Researcher: The target is a PLAT domain-containing protein: MKKDLPENIVQNITIAVILESESPESKIWNVYLINEKNQEIQNVLVTSKGYGEKDGVQVQTSTLRHFIGNVGAHSFDKIEAIDEEVFGLTNEYWLSFYIDNIIYDKKYIFLPESIIEGNLILVPVVNKLGVIIGGMN

The starting nanobody, numbered sequentially, is: EVQLVESGGGLVQPGGSLTLSCAASGFTLSEYGMAWYRQAPGKKRELVAYIRKDGVAGYMKSVKGRFTISRDNAKNSVYLQMNSLRAEDTAVYYCAARNLARRKGYWGQGTLVTVSS

This is the structural model for those sequences.
């Protein structure tokens, strides 16, 4: 029997859409998981999907699952590539991981049009331009 | 005809200063975020500094405190003030304009900065 659980709050973990590289010929965007904790997170799993409207038609992408493994303190890892064509959709990322056999999870949502010039910053740890979104849960 | 034209590069000694300019023509710079990139020989192009439409600026750690990006929308120009220059700042510097919502982006052809004794 579980007693009332302590809140398993995800802190200092960021999902960001990163402009990996840019040149006159190409632009490459990746989605990164960024661990700003002072400790490793373990057995990281990220599930992604996109949904919303495009040209008046309801769209839903496939659900993708990414096993990342362990992510060290003040480190990051790539979740997936992302195309500008989906920036107009809601892009949802479900994160789960373990610390000392305790599971944590959090949903991160990039709303339509959130990836815009006005929201670009130099993203910590990664040191590239990108958009950071805080978790909704 | 859309152009971004960089100027102000040259040879400078370590510890010196340069001001790079980037003039836009054929489009209104105020609708764009602006950035300076640089590329040293044999290396990938890297971000140096950016400035948003609203004037908020940011810098790579290696140049923060030494470089200042600014924009003058009335002159349709963006600038990079480079102080306390070091040998590792040697590169071709590129001006870039970006409007993500409209999927528009423009690049200049670059200006060479050489920091050497």
């Amino acid at each position: 029997m579980k007693k009332d659980l302590p809140e398993n709050i995800v802190q200092n973990i960021t999902i960001a859409v990163i402009l990996e590289s840019e040149s006159p010929e190409s632009k490459i965007w990746n989605v990164y998981l960024i661990n700003e904790k002072n400790q490793e997170i373990q057995n990281v799993l990220v599930t992604s999907k996109g949904y919303g409207e495009k040209d008046g038609v309801q769209v839903q992408t496939s659900t993708l699952r990414h096993f990342i493994g362990n992510v060290g303190a003040h480190s990051f890892d790539k979740i997936e590539a992302i195309d500008e064509e989906v920036f107009g959709l809601t892009n949802e990322y479900w994160l789960s991981f373990y610390i000392d056999n305790i599971i944590y999870d959090k949903k991160y949502i990039f709303l339509p049009e959130s990836i815009i010039e006005g929201n670009l910053i130099l993203v910590p740890v990664v040191n590239k331009l990108g958009v950071i979104i805080g978790g909704m849960n | 005809e859309v152009q971004l034209v960089e100027s102000g590069g040259g040879l400078v000694q370590p510890g010196g200063s340069l001001t790079l300019s980037c003039a836009a023509s054929g489009f209104t710079l105020s609708e764009y975020g602006m950035a300076w990139y640089r590329q040293a020989p044999g290396k990938k192009r890297e971000l140096v500094a950016y400035i948003r439409k609203d004037g908020v600026a940011g810098y790579m750690k290696s140049v923060k405190g030494r470089f200042t990006i600014s924009r003058d929308n009335a002159k349709n120009s963006v600038y990079l003030q480079m102080n306390s220059l070091r040998a590792e700042d040697t590169a071709v510097y590129y001006c870039a304009a970006r409007n993500l919502a409209r999927r528009k982006g423009y690049w200049g052809q670059g200006t060479l900065v050489t920091v050497s004794s």

Modeller: All structures and mutation effects here are computed predictions, not measurements.

Researcher: What do N99H, L100W and R103Y do in the binder's CDR3?

Modeller: N99 grazes target E117, L100 rests against target W29, I116 and L120, and R103 hydrogen-bonds to the target's E84 backbone. The variant ranks far lower, with no reliable pose. Larger rings may crowd the interface, but no single mutation can be blamed.

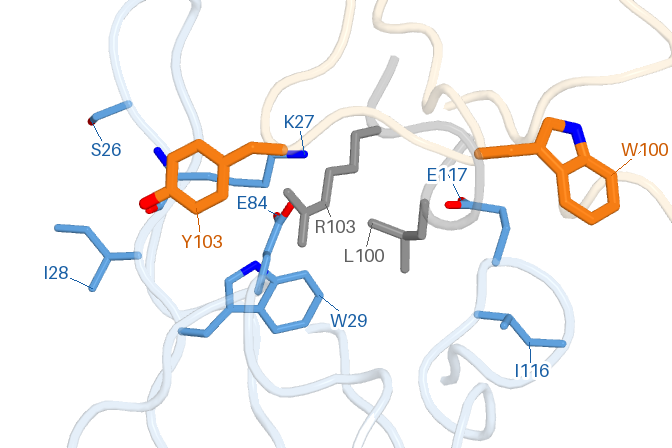
L100W and R103Y overlaid on the earlier pose, with old side chains gray, new ones orange and target residues, including W29, E84 and I116, blue. Only one of the repeated predictions is pictured each time, with dashes for its possible hydrogen bonds; a bond that most other predictions lack is treated as absent in the text.

Researcher: And L100H alone?

Modeller: Replacing the leucine beside target W29 is predicted to impair binding severely. The binder's placement becomes uncertain; polar histidine probably suits that hydrophobic patch poorly.

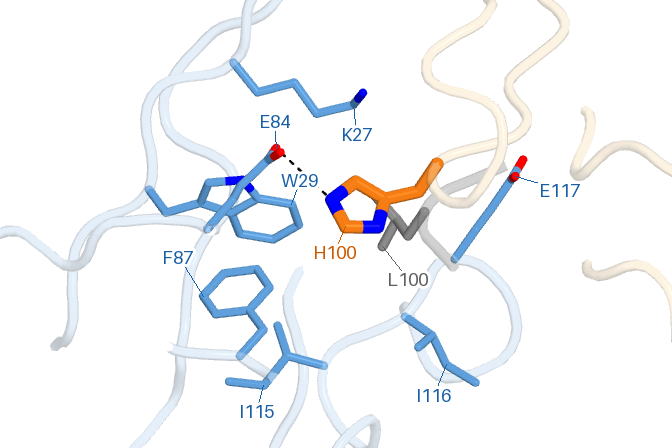
L100H near target W29, I116 and E117.

Researcher: What about R103K, which keeps the charge?

Modeller: Exchanging the arginine that bonds to target E84 is disfavored, and no dependable pose emerges. Positive charge alone apparently cannot substitute for arginine.

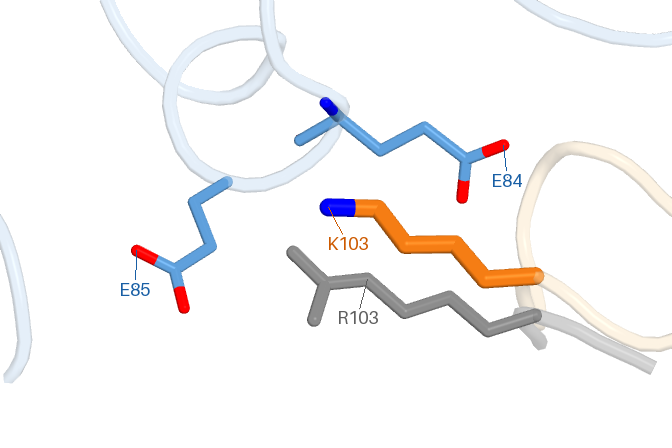
R103K overlaid on the earlier pose beside target E84 and E85.

Researcher: How do Y50I, R98N and R103N fare together?

Modeller: Y50, in CDR2, lies against target I121, L122 and L129 and hydrogen-bonds to the L122 backbone. R98, in CDR3, forms salt bridges with target E22 and E117, while R103 reaches target E84. The combination is predicted to destabilize the complex greatly. Lost packing and charge pairing could both contribute, though there is no trustworthy structure to inspect.

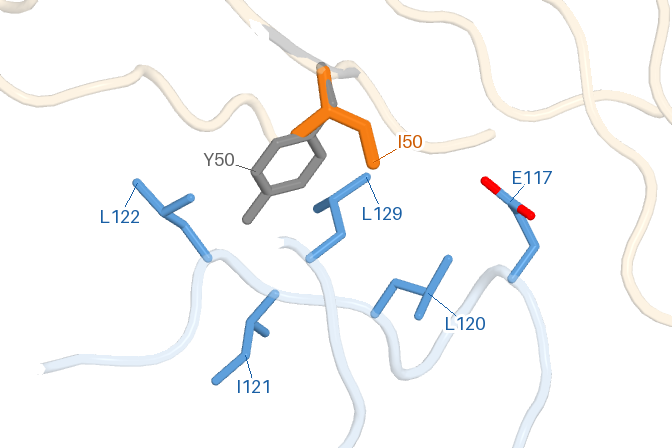
Y50I overlaid on the earlier pose near target I121, L122 and L129.

Researcher: What if R103G removes that side chain altogether?

Modeller: Without arginine's bond to target E84, the design ranks about the same, so the starting sequence remains the template. The G103 backbone bonds to target K27. Binder Y37 and R98 gain packing against target E22 and L19 respectively, while binder Y50 loses its hydrogen bond. Glycine's flexibility may let gains offset losses.

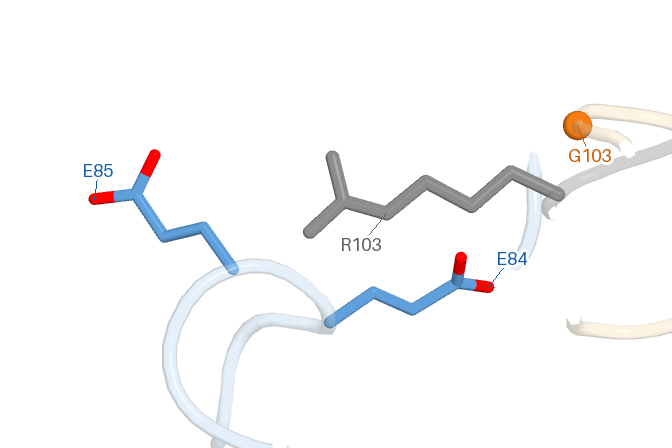
R103G beside target E84 and E85.

Researcher: What happens with R98H?

Modeller: This replaces the arginine bridging target E22 and E117, and the calculation strongly disfavors it. No clear pose results. Histidine, shorter and mostly neutral, probably cannot pair with both acids.

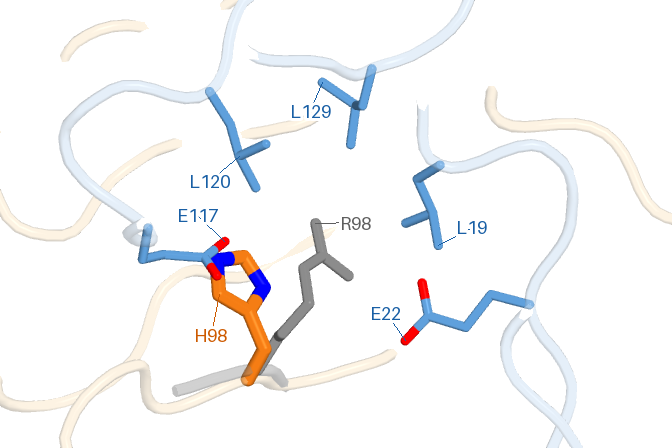
R98H overlaid on the earlier pose near target E22 and E117.

Researcher: And R103Y by itself?

Modeller: With tyrosine replacing the partner of target E84, the design ranks far lower and cannot be placed reliably. Since glycine is tolerated, an awkwardly fitting ring is a likelier cause than the lost bond.

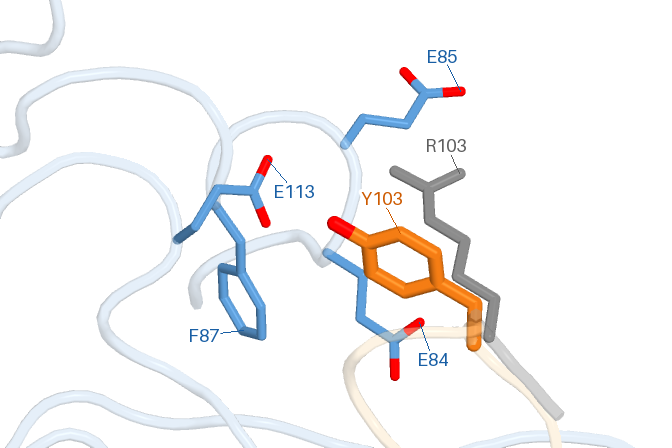
R103Y near target E84, E85 and F87.

Researcher: What comes of G33N, R52W and Y59R?

Modeller: G33 in CDR1 and Y59 in CDR2 only brush target E117 and L122 respectively. R52, in CDR2, sits against target G118 and hydrogen-bonds to its backbone. Predicted binding is badly impaired, leaving the pose unresolved. Tryptophan might fit poorly against that backbone, but its effect is not isolated.

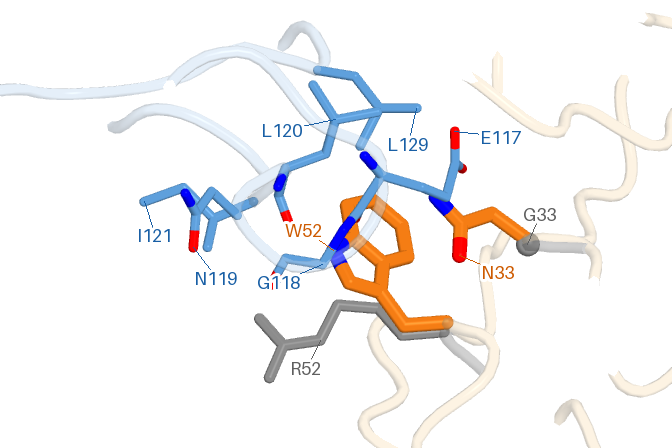
R52W and G33N overlaid on the earlier pose near target E117, G118 and N119.

Researcher: How does R98L compare with the template?

Modeller: Giving up the salt bridges to target E22 and E117 is predicted to destabilize the complex sharply. There is no convincing pose; leucine presumably leaves those acids uncompensated.

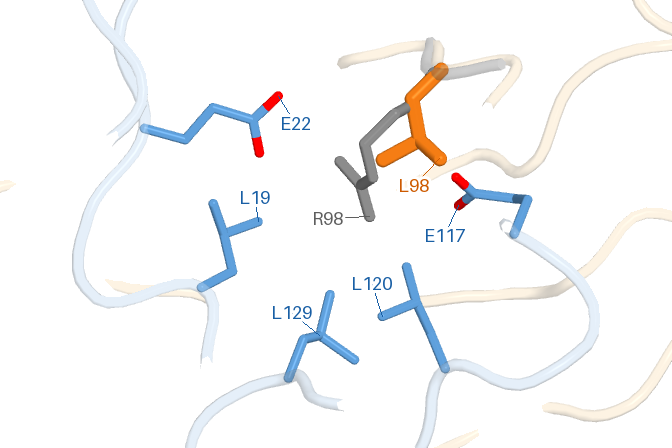
R98L overlaid on the earlier pose near target L19, E22 and E117.

Researcher: What about Y50W, R52H and R103N?

Modeller: The original side chains bond to the target backbone at L122, G118 and E84 respectively. This round ranks far lower, with uncertain geometry. Disturbing these bonds together may be responsible.

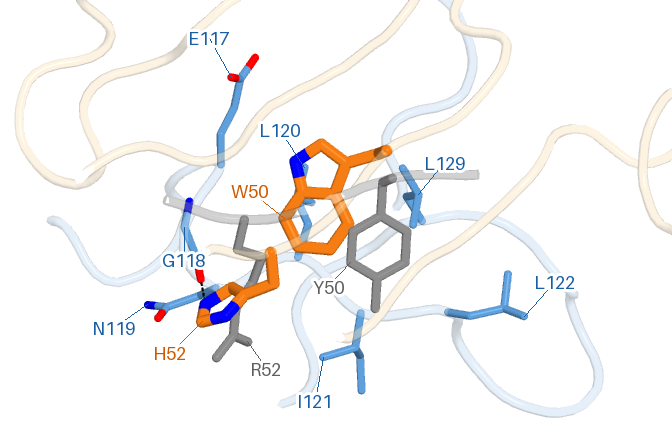
Y50W and R52H near target G118, I121 and L122.

Researcher: And Y50F, R52Y and R103K?

Modeller: The same backbone bonds are at stake, and the set is heavily disfavored. No pose is credible. Phenylalanine lacks tyrosine's hydroxyl, but its share is unclear, especially as R103K is disfavored alone.

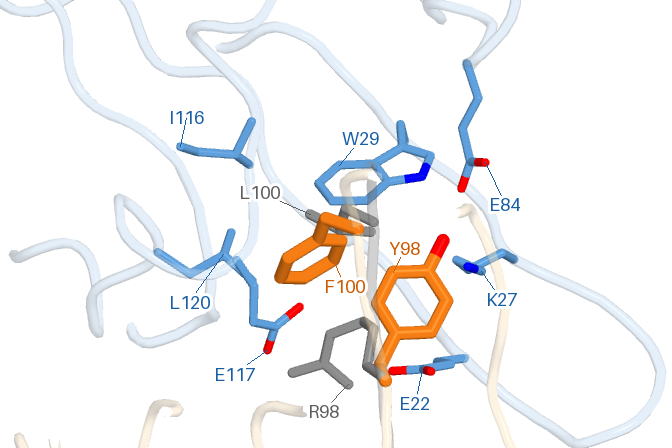
L100F and R98Y overlaid on the earlier pose near target E22, W29 and E117.

Researcher: Those concern position 50; what of R52N, R98Y and L100F, the round that comes just before them?

Modeller: R52 contacts target G118, R98 pairs with target E22 and E117, and L100 meets the patch around target W29. Like the Y50F combination, this variant ranks far below the template and has no settled pose. Lost polar contacts and added bulk are both plausible causes.

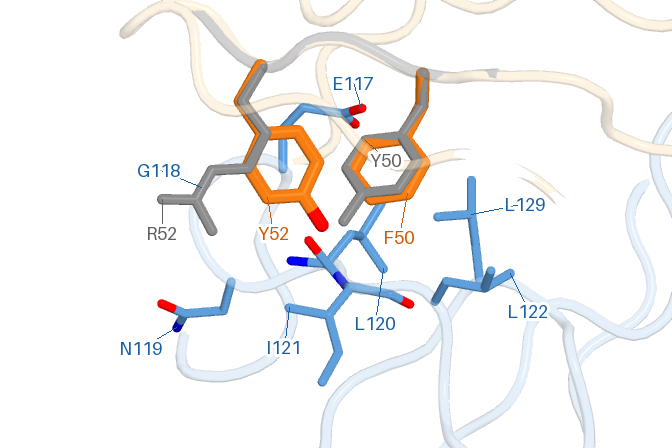
Y50F and R52Y overlaid on the earlier pose near target G118, I121 and L122.

Researcher: What does R103N do alone?

Modeller: Shortening the side chain that reaches target E84 is predicted to impair binding. Its new contacts are uncertain. Asparagine may offer neither arginine's reach nor glycine's freedom.

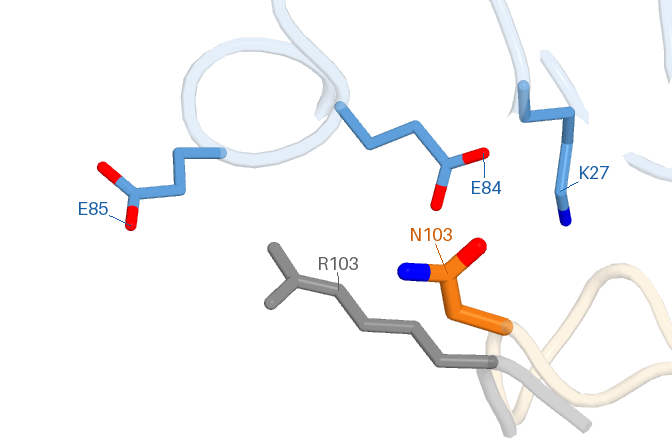
R103N overlaid on the earlier pose near target K27, E84 and E85.

Researcher: How about G58S, R98F and R103G?

Modeller: G58, in CDR2, has no consistent contact; R98 pairs with target E22 and E117, and R103 bonds to target E84. The design ranks far higher and becomes the template.

The pose shifts. S58 nestles against target I121 and L122 and hydrogen-bonds to the L122 backbone, F98 lies against target P24, and G103 skims target P24 and E25. Binder L47 gains packing with target L122 and K128. Binder Y50 picks up target L120 but loses its L122 bond and some I121 packing, and binder Y37 loses its bond to target E22.

Serine's new bond and a more flexible CDR3 may support an arrangement in which ring-on-proline packing replaces the salt bridges. R103G alone is neutral, and the other mutations are not isolated, so the credit belongs to the combination.

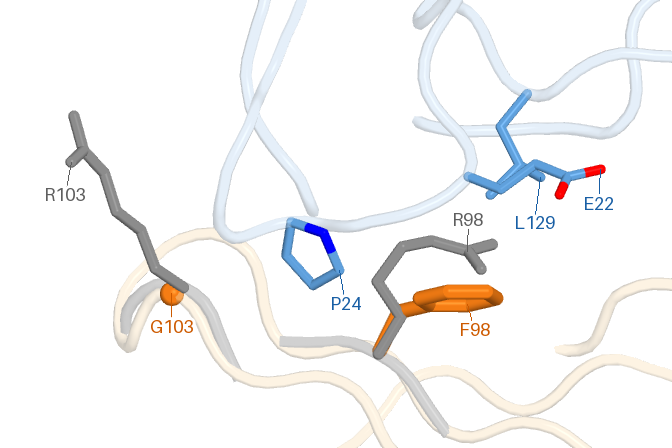
R98F and R103G near target E22, P24 and L129, with the old binder overlaid on the new pose.

Researcher: On that template, what do R52N, A101S and G105S do?

Modeller: R52 still bonds to target G118, while the CDR3 backbone at A101 and G105 bonds to target E117 and E25 respectively. The calculation strongly disfavors the set and gives no reliable placement. Asparagine may fall short of target G118, or a serine may distort the loop.

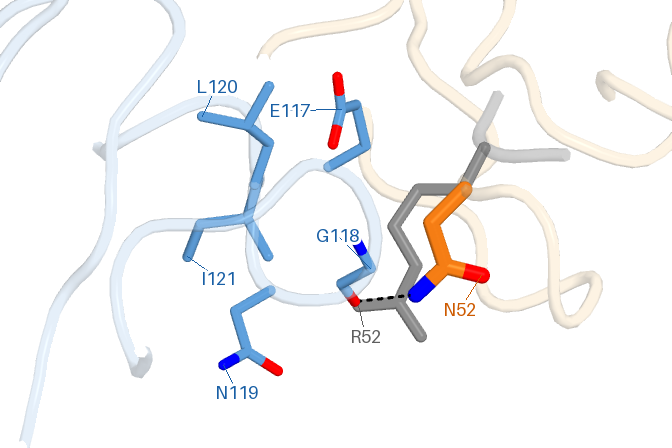
R52N near target G118, N119 and L120.

Researcher: And A101S alone?

Modeller: Alanine bonds to target E117 through its backbone. The mutation is predicted to improve binding and is kept. Serine retains that bond and adds another to E117 through its hydroxyl, which likely explains the gain. The previous round's loss therefore probably involves R52N, G105S or both.

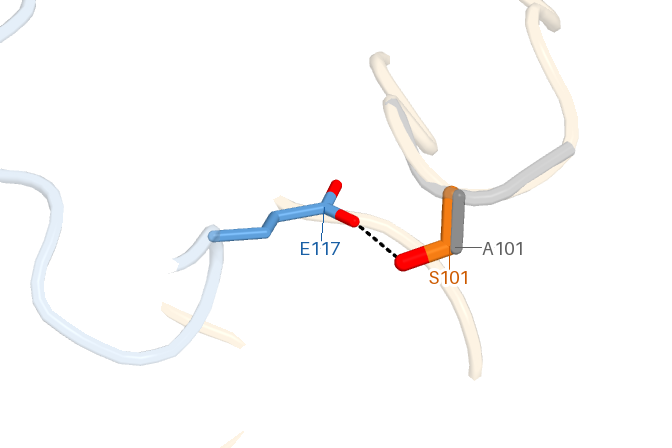
A101S beside target E117.

Researcher: Which design ranks highest overall?

Modeller: The one carrying G58S, R98F, A101S and R103G, far above the start: EVQLVESGGGLVQPGGSLTLSCAASGFTLSEYGMAWYRQAPGKKRELVAYIRKDGVASYMKSVKGRFTISRDNAKNSVYLQMNSLRAEDTAVYYCAAFNLSRGKGYWGQGTLVTVSS

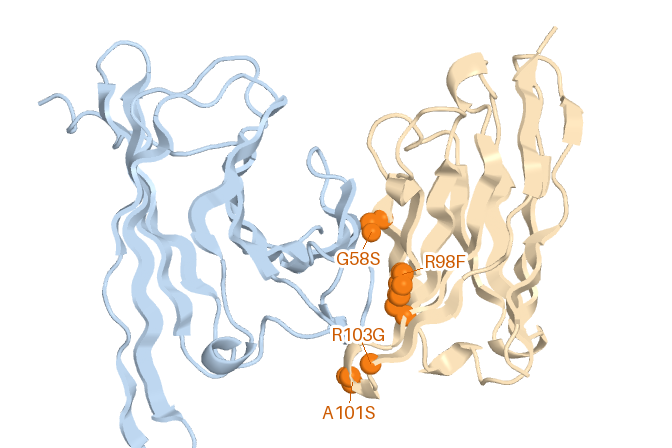
The final complex, with the target pale blue, the binder pale orange and side chains that differ from the start as orange spheres.

Researcher: What does this target want from a binder?

Modeller: The predictions favor hydrophobic packing edged with hydrogen bonds. In CDR3, that means leucine at 100 against target L19, P24 and W29, and serine at 101 for target E117. In CDR2, they favor keeping Y50 against target L120, I121 and L129 and R52 at the target's G118 backbone, though neither is mutated alone. Serine at 58, phenylalanine at 98 and glycine at 103 are favored as a set. The framework contributes too: L47 and M60 cover target L122 and N127, K61 meets target P124, and R45 pairs with target E22.

In the starting pose, the predictions argue against histidine at 100, histidine or leucine alone at 98, and lysine, asparagine or especially tyrosine at 103.